Engineer: The target is a holin from Caudoviricetes.

Target sequence: MIKLEFLKAVLEWINTPWKLVGFVLATLILGGAYTVYEYRDSFIQSYISRGTVSMDTTKIPEAVSFLKERDEVNAVYVWSVDLEANRRWLVHSTSKAPEVTSYQLFTDSVQQVQIIVKLLDAQIACSNITDDNIVLNIYKQSGNYMCAVAVPPYMGKFLGIIVVTLNEEPTETVKRELMSRLKLSSATLTKTQ

Starting binder: DEEIEELLKIEYKDETVKILVRYLLRVGVPAKIIKEIYRKAGDNPVRFANLMVKYYRKAKEKQ

Here is the predicted structure of the unmutated complex.
């Protein structure tokens, strides 16, 4: 975007050694800034994609058994998540699995987006089960309330979701116990190298 | 640094968008990219989330 006339004017302005040094430094700084701007998408990928953590699906029976020790828990669902692909897959269900087991992670439903964002931020989310959310409707046959935990149970990676369903919103004491069990179950599924 | 302060000073109308901005900052996404997503999505959490994953896909395709 630099016109030849501007380049000639700059070169004619440079008539001392220190102006030349300043011009060279300014050019390097602008070139550097332009390079950073052109590769900004790669910086997103660099911050997001690295990890030595995976979800150990062989531990799902242990996690399910632990969660179902609570009488309030009706069903347990385990999802595999790929945030970059905006997809999730149902990998385990203690109740009848739906015919479709792969869904968008972020949908057009505000409720669904809010649940996933809560899982990203706080690793735990609870919500009433509603008919107007395609993913929440999967749980309707097993309850009216759900609580979920992200796998791993800490910030940085988002590899999976463990969901428990209940008949109704539990008391605060029971809810705290379920959240503790959910976090331990998520840790059980978390495999580090 | 100045870009991060600008993002933190914005009065977000939607709590979910506010959470997403803070999440992206905490995982280390450059503030310029977060501002671009917010410029396009505004305070719409559905658009913000879906634009966020589009940027992830574009970055992946360039590699």

Analyst: Every structure and outcome here comes from computation, not from measurement.

Engineer: The first mutant combines T16M and V46D. The binder's T16 rests on the target's Q114 and V117, and its V46 on the target's D108 and V110. How does it fare?

Analyst: It is a large predicted loss, with no reliable bound arrangement. An aspartate beside the target's D108 could repel it, but methionine at 16 may share the blame. The starting design remains the running best.

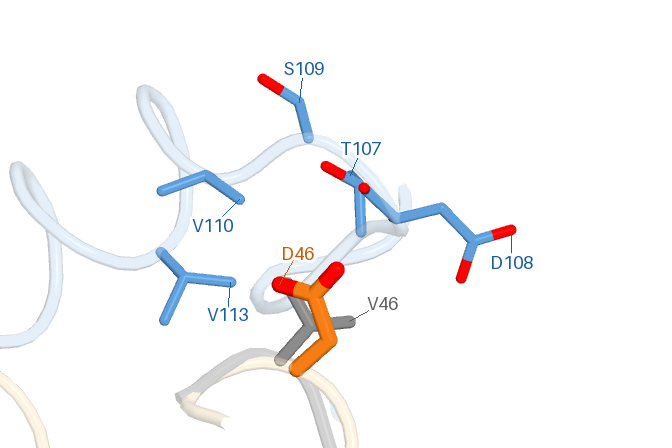
V46D, overlaid on the earlier design's pose near the target's D108 and V110, with the old side chain gray, the new one orange and target residues blue. Dashes in these pictures mark polar contacts in a single prediction; only those that persist from model to model count as bonds in the text.

Engineer: What about Y23F with V53W? Binder Y23 lies against the target's L120 and M155, and V53 against its N86 and F106.

Analyst: The calculation disfavors the pair. The binder shifts, F23 trades M155 for L83, and W53 trades F106 for E84. Binder K60 also ends up near the target's like-charged K157. Tryptophan may be too bulky here, though the missing tyrosine hydroxyl could matter too.

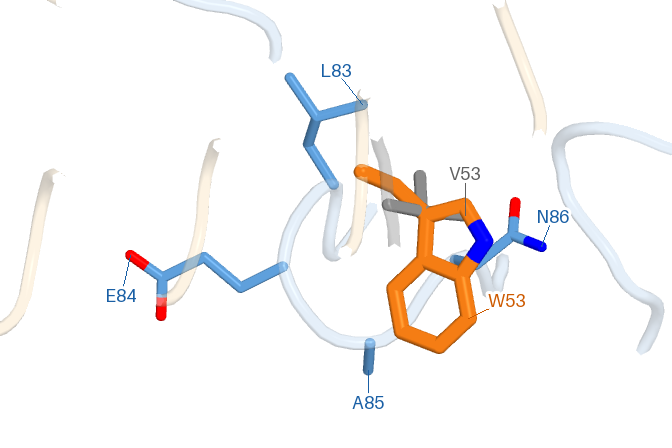
V53W near the target's E84 and N86, with the old binder overlaid on the new pose.

Engineer: And Q63A? That glutamine ends the binder and has no consistent contact with the target.

Analyst: The prediction is essentially unchanged. Alanine finds no steady partner either, so this side chain probably matters little, although the pose moves and binder T16 leaves the target's Q114.

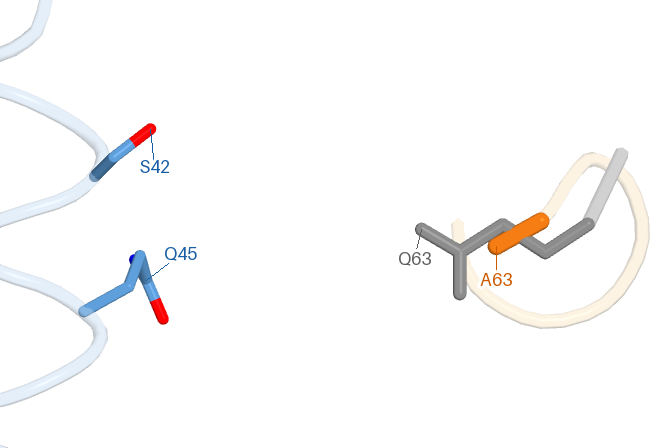
Q63A, shown with the target's S42 and Q45.

Engineer: Next is V46R alone, replacing the valine that meets the target's D108 and V110.

Analyst: It comes out far behind in the prediction, and the binder cannot be placed with confidence. Arginine might have paired with D108, but both charges have now fared badly at 46. The likely need is a nonpolar side chain against V110.

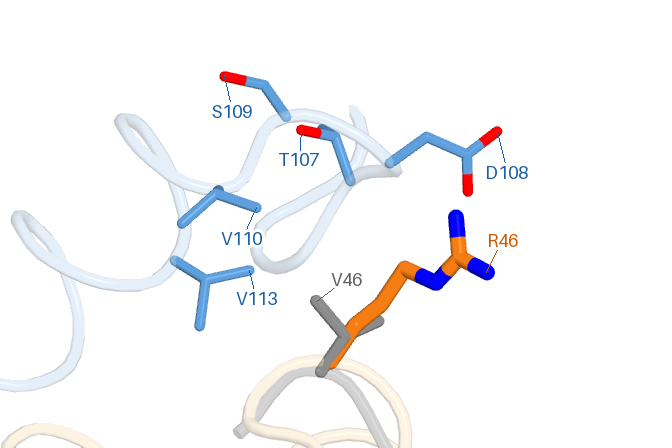
V46R near the target's D108 and V110.

Engineer: What does G28A do? This glycine sits in a binder loop, without a stable target contact.

Analyst: It makes no real difference to the prediction. The pose shifts, but alanine stays uninvolved, and the loop seems to tolerate the added methyl group.

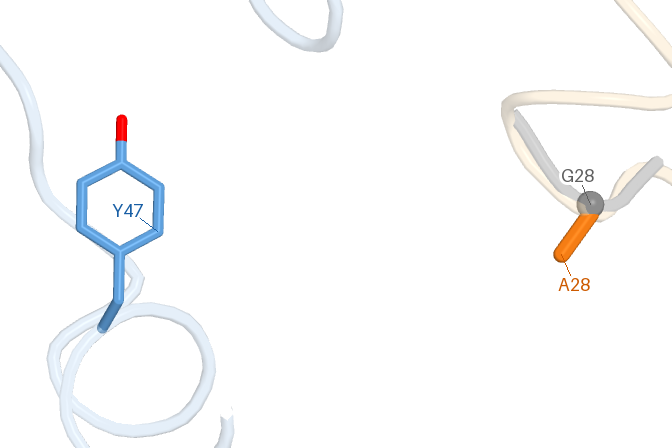
G28A, shown with the target's Y47.

Engineer: Now L20Q with Y23F. Binder L20 touches the target's V117, and Y23 its L120 and M155.

Analyst: That is a predicted loss. Q20 still reaches V117, while F23 again swaps M155 for L83. The loss comes despite a new salt bridge from binder R22 to the target's D121 in the shifted pose. A polar amide may suit V117 poorly. Y23F is also suspect, having appeared in two losing mutants, but neither isolates it.

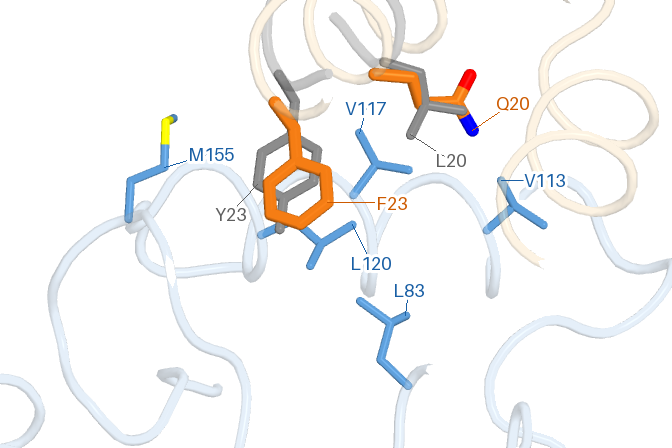
Y23F and L20Q, shown with the target's L83, V117, L120 and M155.

Engineer: How about I19Q and A59P? Binder I19 leans on the target's V117 and D121, while A59 has no lasting contact.

Analyst: The mutant comes out level. Q19 keeps both neighbors, P59 gains none, and binder R26 adds a hydrogen bond to the backbone of D121 as the pose adjusts. Position 19 seems to accept a polar group. Proline usually disrupts helices, but may cost little so near the chain's end.

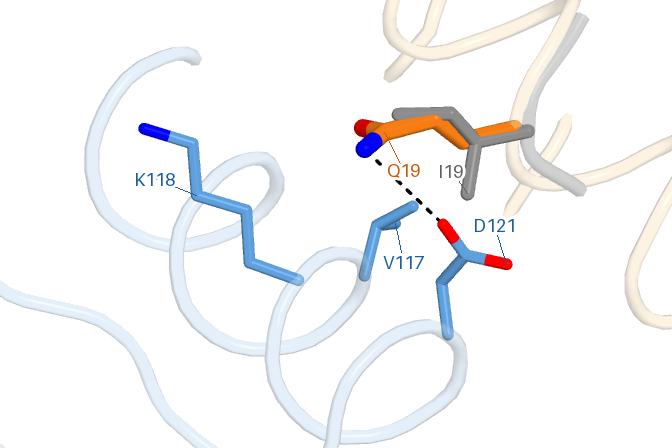
I19Q beside the target's V117, K118 and D121.

Engineer: K60E reverses the charge of a binder lysine that forms a salt bridge with the target's E84. What happens?

Analyst: The calculation is about indifferent. E60 now sits near the like-charged E84. The binder moves, its Y23 gains a hydrogen bond to the backbone of the target's G156, and its T16 loses Q114. Either these changes offset one another or the salt bridge contributes little.

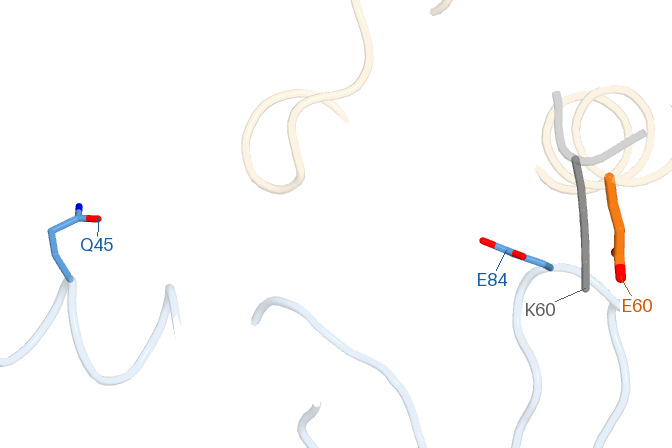
K60E, shown with the target's Q45 and E84.

Engineer: Then R26L with V46L. Binder R26 has a salt bridge to the target's D121 and touches M155, and V46 sits against D108 and V110.

Analyst: There is no clear predicted change. L26 keeps M155 but gives up the bridge, and L46 retains both contacts, consistent with a nonpolar preference there. In the shifted pose, binder Y23 reaches L83 and hydrogen-bonds to the G156 backbone, while A49 meets V113. Those additions may make up for the bridge.

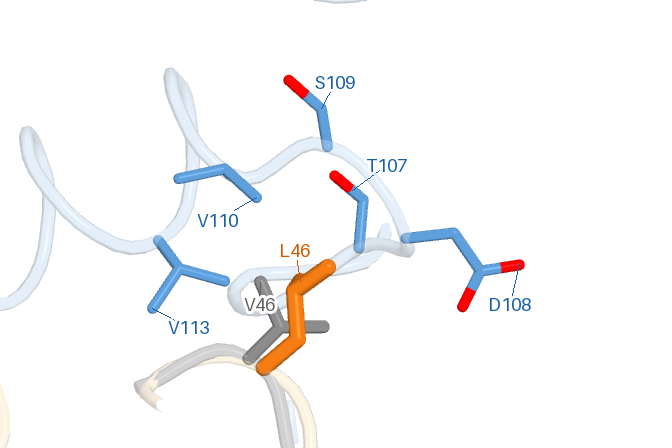
V46L near the target's D108 and V110, with the old binder overlaid on the new pose.

Engineer: And L20K with R26W? The leucine contacts the target's V117, and the arginine its D121 and M155.

Analyst: The pair is strongly disfavored by the calculation, and no trustworthy pose emerges. Lysine could put a charge against nonpolar V117, and tryptophan could crowd M155. Their effects cannot be separated.

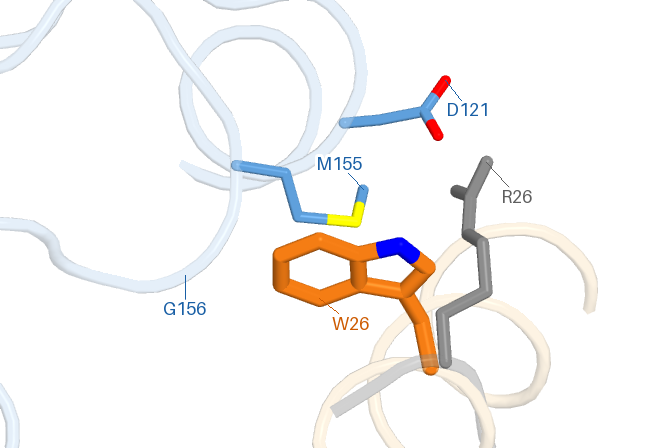
R26W near the target's D121, M155 and G156, overlaid on the earlier design's pose.

Engineer: What of I19L, at the isoleucine touching the target's V117 and D121?

Analyst: It gives a predicted gain and becomes the running best. The pose shifts, and L19 keeps only V117, so the contacts do not explain the improvement. Leucine generally suits a helix better than isoleucine, which may help.

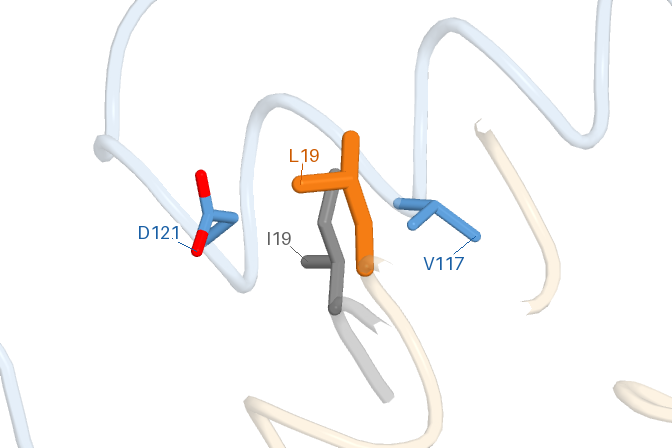
I19L beside the target's V117 and D121.

Engineer: On that background come L20A and N50K. Binder L20 rests on the target's V117, and N50 only grazes its N86, Q104, F106 and T107.

Analyst: This mutant comes out ahead, and both substitutions carry forward. K50 forms a salt bridge with the target's D108. A20 still touches V117, although L19 no longer does. The new charge pair is a plausible reason, but a small nonpolar residue at 20 may also fit better, so neither gets sole credit.

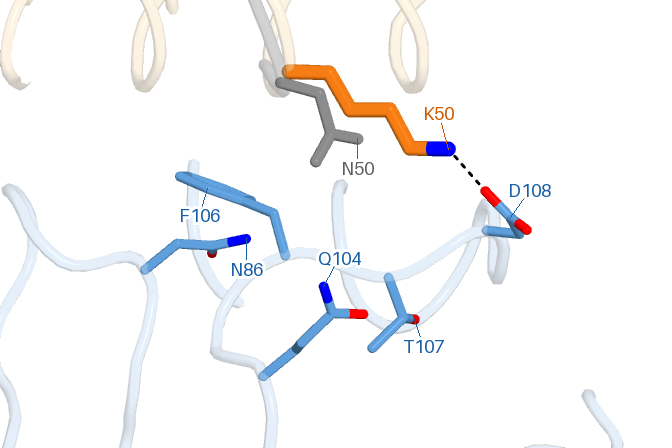
N50K, shown with the target's N86, F106 and D108.

Engineer: Next, Y56L. This binder tyrosine lies across the target's L83 and E84.

Analyst: The calculation favors it, making it the new running best. L56 touches only L83, while binder T16 gains the target's V113 and K60 settles against E84. Leucine probably matches nonpolar L83 well, and removing the ring may let the binder seat more closely.

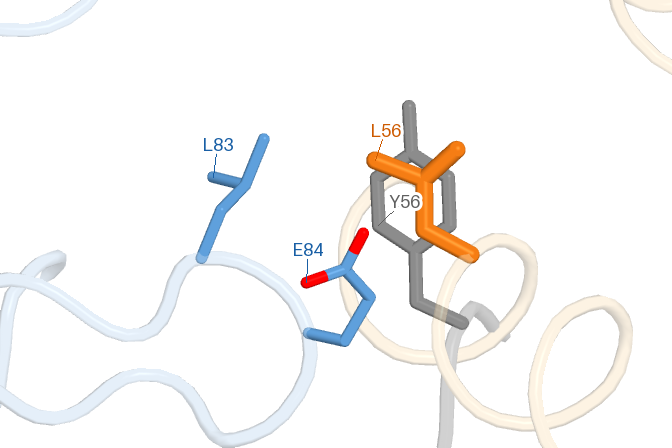
Y56L beside the target's L83 and E84.

Engineer: What about L19R? In the running best, binder L19 touches the target's D121.

Analyst: The prediction holds steady, so leucine stays. R19 makes a salt bridge with D121 but also presses against the target's positively charged K118, and binder A20 loses V117. The attraction and these costs may roughly cancel.

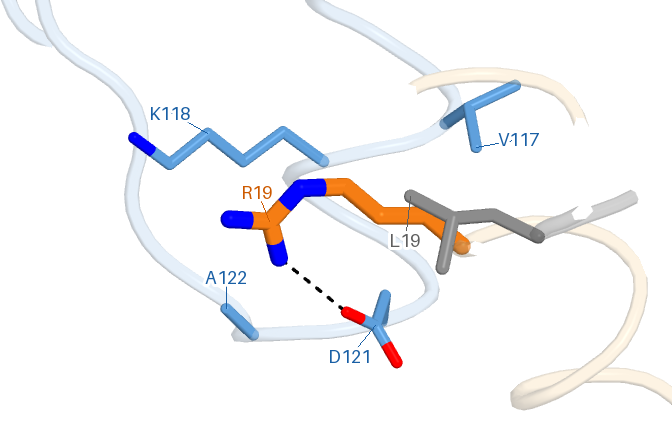
L19R near the target's K118 and D121.

Engineer: And L56E, replacing the binder leucine that sits on the target's L83?

Analyst: It falls behind in the prediction and is not kept. E56 scarcely reaches L83. Binder V53 gains a contact with E84 and K60 a salt bridge to it, but T16 loses V113 and R26 loses its hydrogen bond to the D121 backbone. A carboxylate is probably a poor partner for L83, especially with acidic E84 next door.

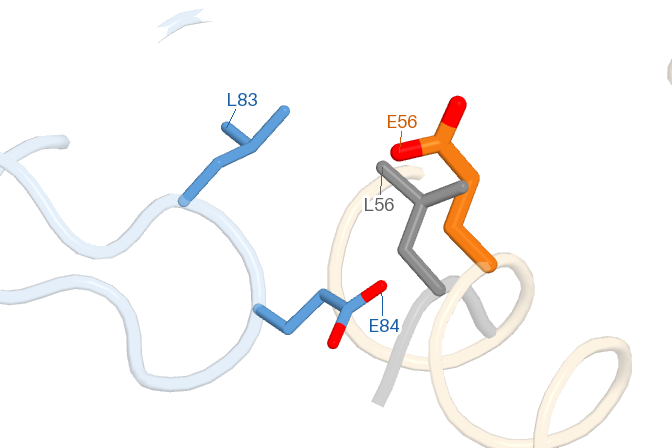
L56E beside the target's L83 and E84.

Engineer: Which design is best overall?

Analyst: The one carrying I19L, L20A, N50K and Y56L. It is far ahead of the start in the prediction, with a confidently modelled interface.

Final binder: DEEIEELLKIEYKDETVKLAVRYLLRVGVPAKIIKEIYRKAGDNPVRFAKLMVKYLRKAKEKQ

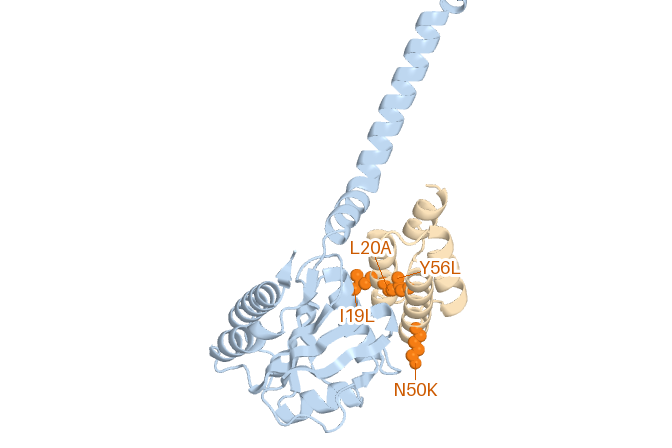
The whole final complex, with the target pale blue, the binder pale orange and the side chains that differ from the start as orange spheres.

Engineer: What does this target want from a binder?

Analyst: The predictions favor two helices with mostly nonpolar contacts, and positive charges facing the target's acids. On the binder's second helix, T16 and A20 cover the target's V117, Y23 covers L120 and M155, and L19, R22 and R26 meet D121. Leucine is preferred to isoleucine at 19, and tyrosine is the safer choice at 23.

On the fourth helix, binder A49, M52 and V53 gather around the target's F106. Position 46 appears to need a modest nonpolar side chain against V110, and 56 does best with leucine against L83. Lysine at 50, paired with D108, is favored together with alanine at 20.

The predictions argue against a charge at 46 or glutamate at 56. Less certainly, since these came in pairs, they discourage glutamine or lysine at 20 and tryptophan at 26 or 53. A salt bridge alone assures nothing: adding one at 19 or removing one at 60 leaves predicted binding about the same.